# Side-chain replacements in an antibody to a type III secretion co-chaperone

The starting design is an antibody Fv modelled against the helices of an EscE/YscE/SsaE family type III secretion needle protein co-chaperone from Burkholderiales. Every structure and outcome here comes from computational prediction and assessment of the interface, not from measurement.

Target: MPFKELNAQMQLVDELIPIRDKLQSLLMTNPVLNDQRYRASKVNLEKAMHSIISAADAIGYTPRQDE

Starting design: VH: QVQLVQSGSELKKPGASVKVSCKASGYTFTDYYIHWVRQAPGQGLEWMGWINTKTGKPTYADDFKGRFVFSLDTSVSTAYLQISSLKAEDTAVYYCARADKVLKILDYWGQGTLVTVSS VL: DIVMTQSPLSLPVTPGEPASISCKSSQSVYSRRLRINYLAWYLQKPGQSPQLLIYWANMRFSGVPDRFSGSGSGTDFTLKISRVEAEDVGVYYCKQSYRGYAFGQGTKLEIK

Modelled complex:
Amino acid sequence: MPFKELNAQMQLVDELIPIRDKLQSLLMTNPVLNDQRYRASKVNLEKAMHSIISAADAIGYTPRQDE
Amino acid sequence: QVQLVQSGSELKKPGASVKVSCKASGYTFTDYYIHWVRQAPGQGLEWMGWINTKTGKPTYADDFKGRFVFSLDTSVSTAYLQISSLKAEDTAVYYCARADKVLKILDYWGQGTLVTVSS
Amino acid sequence: DIVMTQSPLSLPVTPGEPASISCKSSQSVYSRRLRINYLAWYLQKPGQSPQLLIYWANMRFSGVPDRFSGSGSGTDFTLKISRVEAEDVGVYYCKQSYRGYAFGQGTKLEIK
Repeated sequence: MPFKELNAQMQLVDELIPIRDKLQSLLMTNPVLNDQRYRASKVNLEKAMHSIISAADAIGYTPRQDE
Repeated sequence: QVQLVQSGSELKKPGASVKVSCKASGYTFTDYYIHWVRQAPGQGLEWMGWINTKTGKPTYADDFKGRFVFSLDTSVSTAYLQISSLKAEDTAVYYCARADKVLKILDYWGQGTLVTVSS
Repeated sequence: DIVMTQSPLSLPVTPGEPASISCKSSQSVYSRRLRINYLAWYLQKPGQSPQLLIYWANMRFSGVPDRFSGSGSGTDFTLKISRVEAEDVGVYYCKQSYRGYAFGQGTKLEIK
């Protein structure tokens, strides 16, 4: 049972990280997001990216060393 | 907007104590840790530790275990740094900074508090 | 404890020219679980509090001009300024946040 739960938690985190990576790539390279007219959209996408990492961290079944 | 406002400069004699305050506004105080950072005159930044604003549990860097105490008053969204038995080498600017627990960044800083310890 | 070592410690630059600052950690600051390098860059302008420039090694913080860029992974990191402006003067610090927090010694950028 513990190994089955560990695998499911790791799989979900592994599914979340590519979504974060896509957002990060857009934030770094997309010229629309660097246009000041669309600053609110950039801020919201940054928040979305940060929320994905927060969710991935919270799914963790092993405490991180600095917690 | 997010703001950290620190108490004013202090002039102290060796052996005295000082308590620096850091009042936060513009956000939910317990959602973010508060870190303390020291900067001696002409020197670099030195991380002192943090305090968990939900639990009040401090964590100190090794060089700051002892005379340095972090505390909170969550009713007024304020963090405190107390330094006892002040020494001349404690002369520095002391900063508080807000830390995002997940991002592990110091995104907003107080203006700094100069503590001067001299005979 | 993770020690952060910056080079150079002093960086005189002509306005309009590029600048590059190196930061090396004594241990990896990379989280394999989250695929994040916990490395940030801060600038302290004369007489001011430090301000965040770059987080996660290469993400520009809100309001930071695109002439600032960060790169690197694991133990070796670089901050680049593509064209130095007068307002960029100050002391640059790298900081790891993987295991506790630790700052580098700082790099003082000056106009020569």

Numbering runs sequentially along each chain. Heavy CDR-H3 lies against target His50, Ile53 and Ser54. Light CDR-L1 reaches target Ile17, Arg20 and Asp57, while CDR-L2 covers a patch including target Met28 and Met49. Each variant is built on the incumbent, the best design so far, and compared with it.

## 1. What does light Y98F do?

Predicted binding is about the same. Tyrosine and phenylalanine at this CDR-L3 position both only graze target Asp66, so the hydroxyl seems to add little.

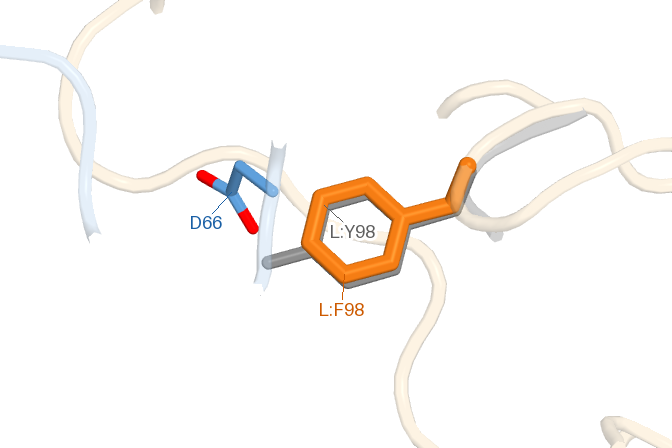
Light Y98F beside target Asp66, with the old side chain gray, the new one orange and the target's residues blue. These views use one predicted model apiece and draw its polar contacts as dashes; only those that persist from model to model count as bonds in the text.

## 2. How does heavy K101R + L103R fare?

It comes out behind in the prediction. In CDR-H3, Lys101 skims target Arg64 and Leu103 rests on target His50, but the variant has no reliable pose. A long, charged arginine may fit poorly where leucine sat, though neither replacement is tested alone.

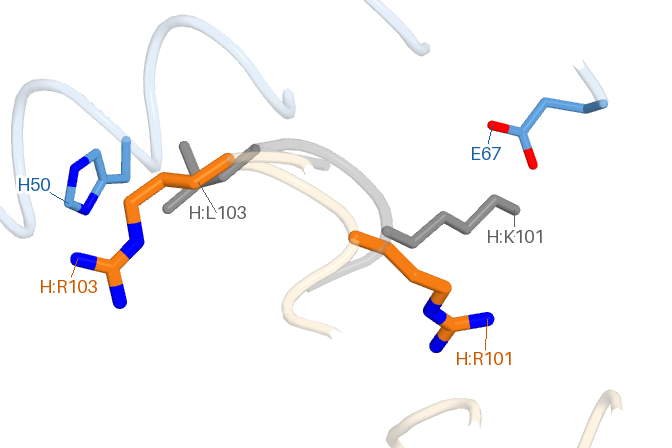
Heavy K101R + L103R with target His50 and Glu67.

## 3. What happens with light N58F?

Predicted binding holds level. In CDR-L2, Asn58 hydrogen-bonds to target Gln24 and touches Met28; phenylalanine lies against both without the bond. Elsewhere, light Tyr55 gains a hydrogen bond to target Glu46, while heavy Lys104 and light Arg99 lose polar links to the target's tail. Gains and losses may cancel.

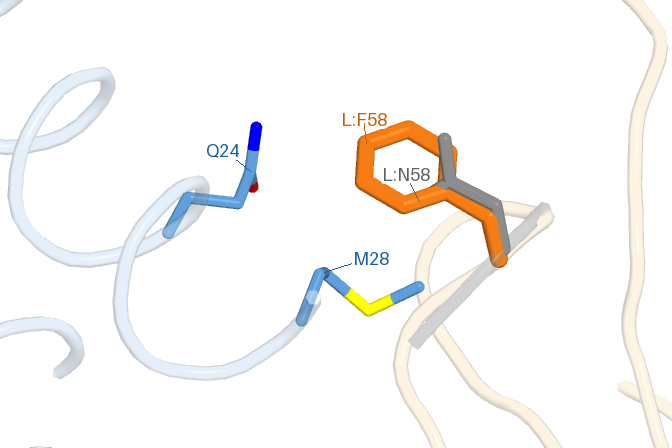
Light N58F with target Gln24 and Met28.

## 4. And light Y55F?

This variant is expected to be a weaker binder. Framework residue Tyr55 hydrogen-bonds to target His50, and without its hydroxyl no dependable pose emerges. That bond probably helps position the antibody.

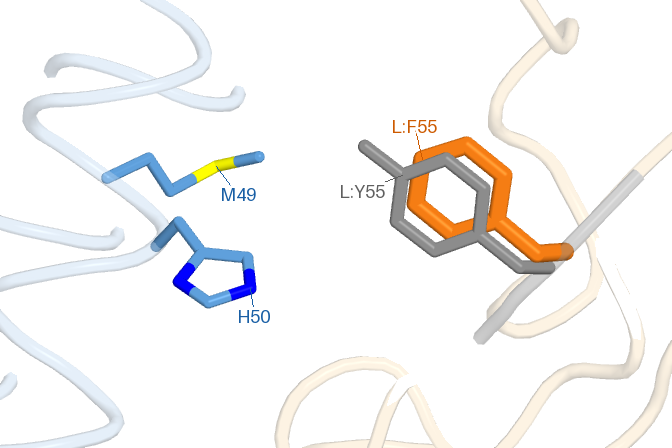
Light Y55F with target Met49 and His50.

## 5. What comes of heavy V102A + light F61M?

The pair comes out ahead in the prediction and becomes the incumbent. Heavy Val102 sits on target Ile53 and Ser54, whereas alanine meets Ser54 and Asp57, perhaps letting CDR-H3 settle closer. Light position 61, in CDR-L2, has no lasting target contact either way. Neither replacement can take sole credit, and the shifts elsewhere match those of variant 3, which brought no gain.

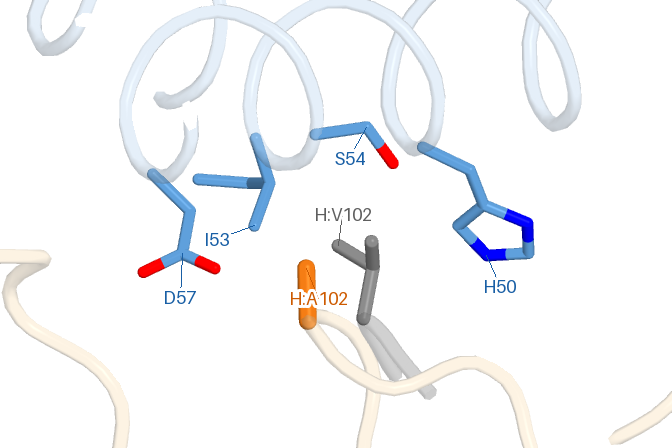
Heavy V102A with target His50, Ile53, Ser54 and Asp57.

## 6. Does light S97G change anything?

The prediction barely moves. Neither serine nor glycine at this CDR-L3 position keeps contact with the target.

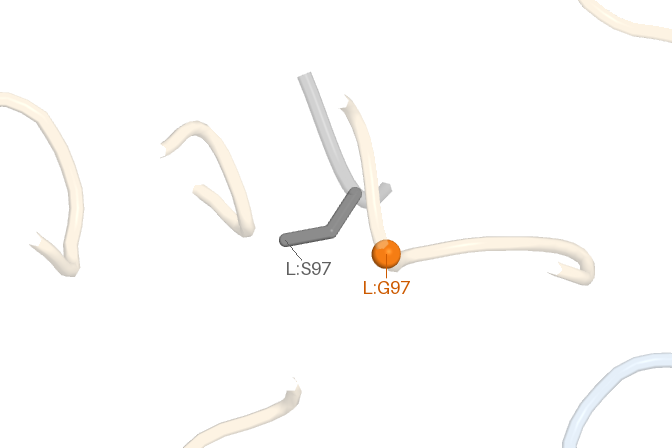
Light S97G, with no target residue near enough to draw.

## 7. What about light S31Y?

Predicted binding is essentially unchanged. Ser31 in CDR-L1 only brushes target Asp66, and the larger tyrosine finds no steady partner.

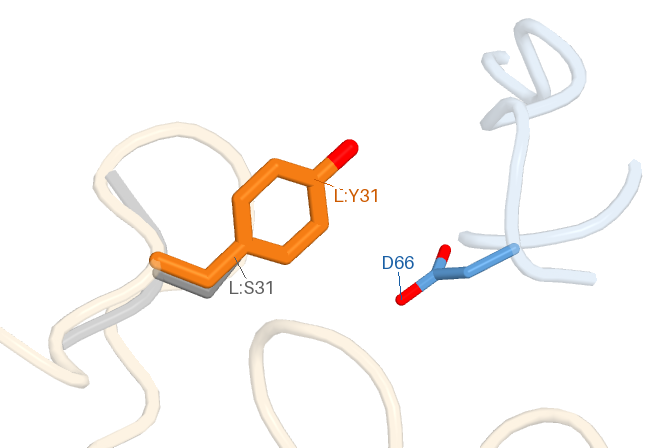
Light S31Y near target Asp66.

## 8. Where does light M59N land?

Predicted binding is far weaker. Met59 in CDR-L2 nestles against target Gln24, Leu27 and Met28, and with asparagine the complex has no trustworthy pose. A short, polar amide is probably a poor match for this largely hydrophobic patch.

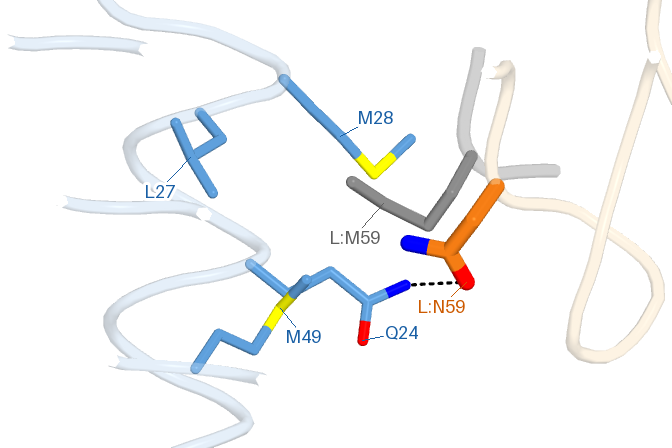
Light M59N with target Gln24, Leu27, Met28 and Met49.

## 9. How does light I36L + N58D compare?

It draws level in the prediction. Leucine in CDR-L1 covers target Ile53 as isoleucine does, and aspartate keeps the hydrogen bond to target Gln24 but leaves Met28. Heavy Leu103 also reaches target Ile53, and light Arg35 forms a salt bridge with target Asp14, with no net benefit.

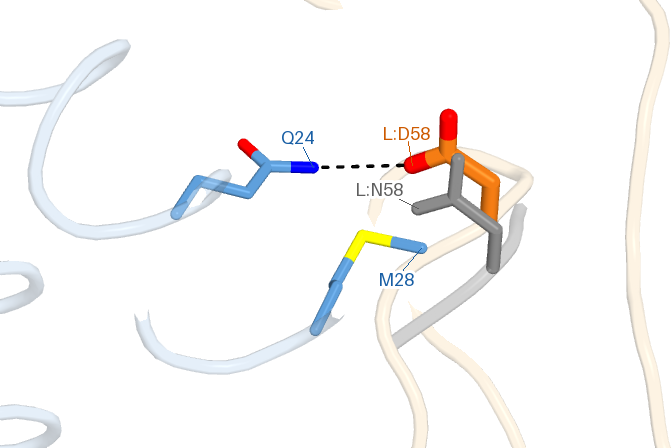
Light N58D with target Gln24 and Met28.

## 10. What does light R32K do?

Expected binding stays much the same. Arg32 in CDR-L1 hydrogen-bonds to target Gln65 and makes a backbone hydrogen bond with Asp66; lysine holds neither. These links to the target's tail appear dispensable.

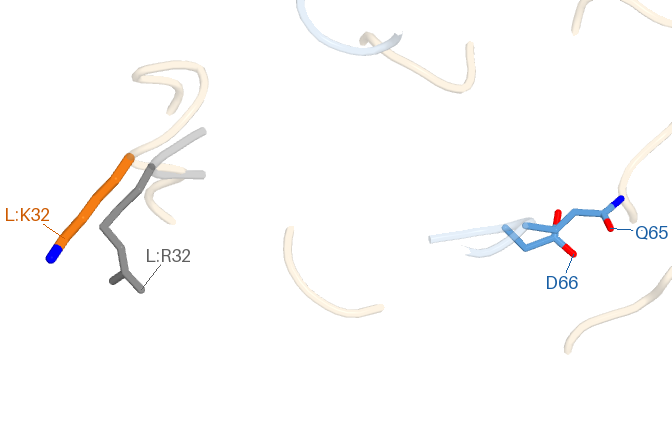
Light R32K with target Gln65 and Asp66.

## 11. How does light Y98F fare on the current incumbent?

It again ties in the prediction. Here Tyr98 hydrogen-bonds to the backbone of target Asp66, and phenylalanine loses the contact. An exposed bond to a possibly mobile tail may be worth little.

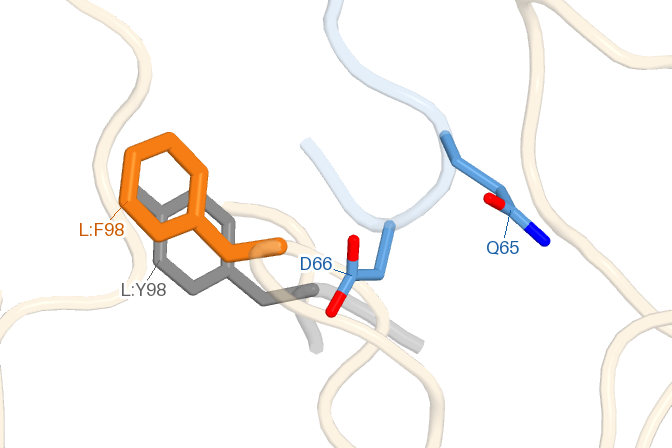
Light Y98F with target Gln65 and Asp66.

## 12. What follows from light S31N + M61L?

Predicted binding is no stronger or weaker. Asn31 gives up serine's faint touch on target Asp66, while Leu61, unlike methionine, just reaches target Glu46. Light Ser62 gains hydrogen bonds to that glutamate and light Tyr55 meets target Met49, yet the added contacts bring no advantage.

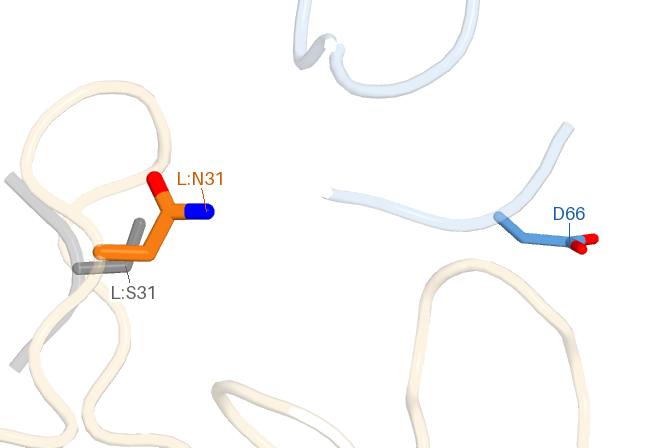
Light S31N near target Asp66.

## 13. And light R32T?

The variant keeps pace in the prediction. Threonine drops arginine's contacts with target Gln65 and Asp66, while heavy Trp50 comes to rest on Asp66. Even the positive charge seems optional here.

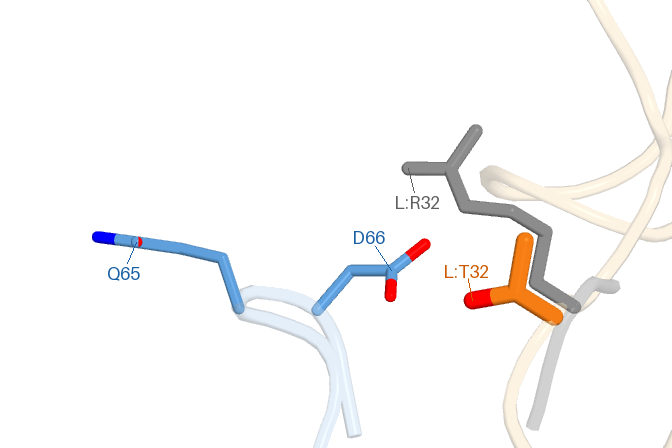
Light R32T with target Gln65 and Asp66.

## 14. What happens with light R33F + M59L?

It is expected to be a weaker binder. Arg33 in CDR-L1 forms a salt bridge with target Asp57 and lies along Thr62, Pro63 and Asp66; phenylalanine instead meets target Val13 and Gly60. Leu59 keeps target Gln24 and Met28 but trades Leu27 for Met49. The lost salt bridge is a plausible cause, though the replacements are not separated.

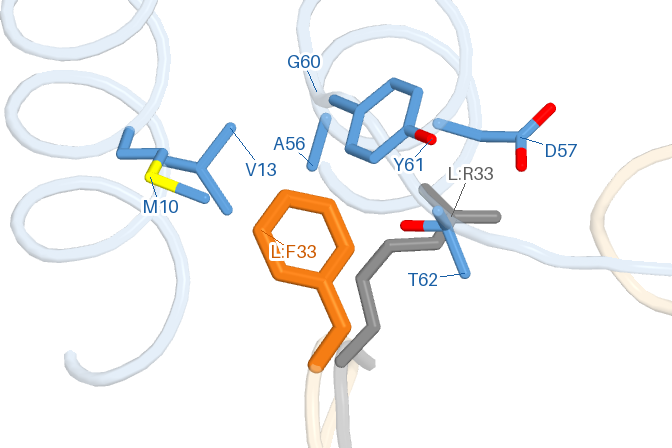
Light R33F with nearby target residues, including Val13, Asp57 and Gly60.

## 15. How does light R33K fare?

Predicted binding is stronger, and this variant becomes the incumbent. In place of arginine's salt bridge with target Asp57, lysine hydrogen-bonds to the backbone of target Ala56, Asp57, Ile59 and Tyr61 and leans on Val13. Its compact ammonium group may suit the carbonyls exposed at the helix end. Elsewhere, light Arg35 pairs with target Asp14, as it did without benefit in variant 9, and light Arg99 touches target Glu67.

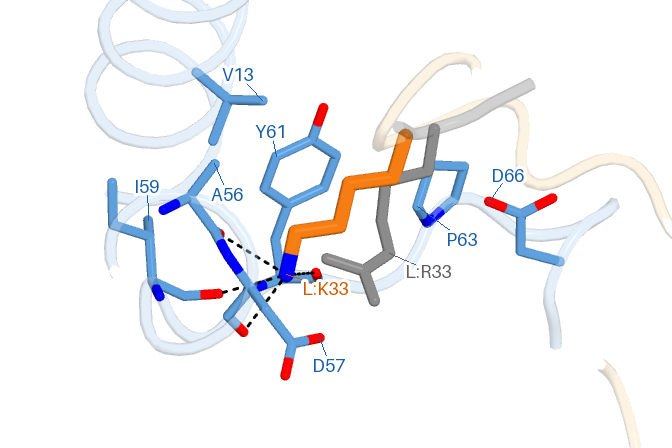
Light R33K with nearby target residues, including Val13, Ala56, Asp57, Ile59 and Tyr61.

## 16. What comes of heavy L103I?

It comes out ahead in the prediction and takes over as incumbent. Leucine rests on target His50, while isoleucine covers both His50 and Ile53. Branching nearer the backbone may fit this helix face better, even though light Arg32 loses its hydrogen bond to target Gln65.

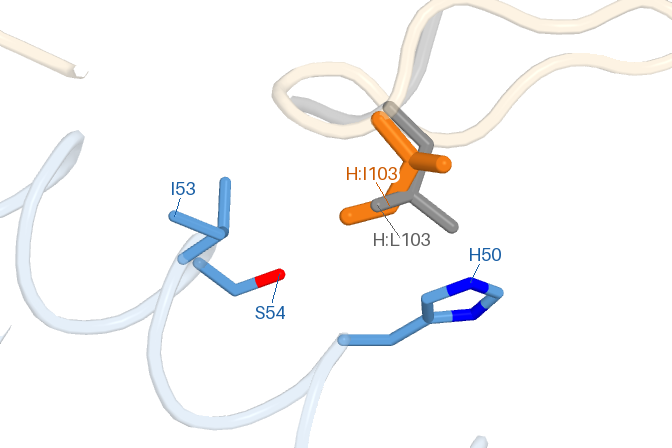
Heavy L103I with target His50, Ile53 and Ser54.

## 17. Does heavy I105M make a difference?

Predicted binding remains about the same. Ile105 in CDR-H3 has no persistent target contact, and methionine only skims target His50, apparently too lightly to matter.

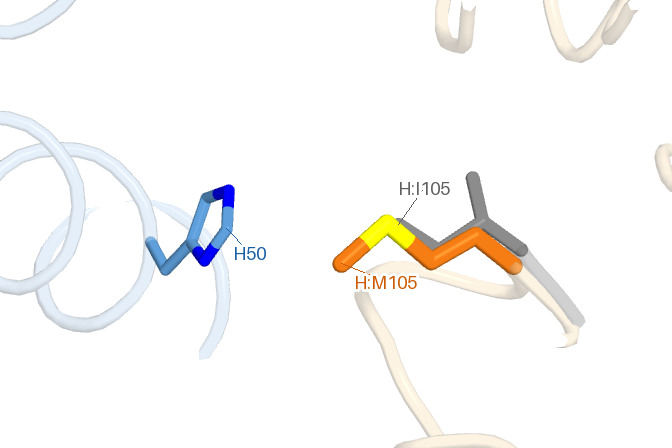
Heavy I105M near target His50.

## Which design is best overall?

Variant 16, carrying heavy V102A + L103I and light R33K + F61M, is expected to be a far stronger binder than the start. Confidence in its modelled interface is moderate.

Final design: VH: QVQLVQSGSELKKPGASVKVSCKASGYTFTDYYIHWVRQAPGQGLEWMGWINTKTGKPTYADDFKGRFVFSLDTSVSTAYLQISSLKAEDTAVYYCARADKAIKILDYWGQGTLVTVSS VL: DIVMTQSPLSLPVTPGEPASISCKSSQSVYSRKLRINYLAWYLQKPGQSPQLLIYWANMRMSGVPDRFSGSGSGTDFTLKISRVEAEDVGVYYCKQSYRGYAFGQGTKLEIK

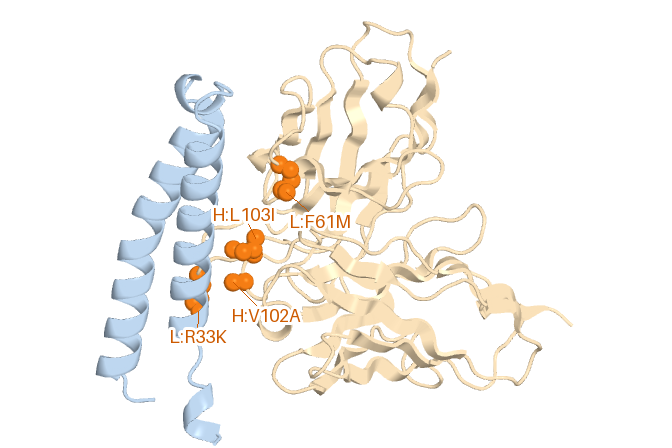
The final complex, with the target pale blue, the binder pale orange and side chains that differ from the start as orange spheres.

## What does this target want from a binder?

The predictions favor hydrophobic cover on the helices, held in place by a few polar groups. Light Met59 suits target Leu27, Met28 and Met49. Heavy Ile103 and light Trp56 cover target His50 and Ile53, and the hydroxyl of light Tyr55 bonds to target His50 and Glu46. A small alanine at heavy 102 fits beside them, though its benefit is seen only together with light F61M.

Near target Ala56 and Asp57, the predictions favor lysine at light 33, reaching the backbone. The final model also has salt bridges from heavy Lys101 to target Asp57 and from light Arg35 to target Asp14.

They argue against a short polar residue at light 59, removing the hydroxyl at light 55, and the combinations heavy K101R + L103R and light R33F + M59L. Light 58 tolerates varied chemistry, and replacements at light 31, 32 and 98, facing the target's tail, make little predicted difference.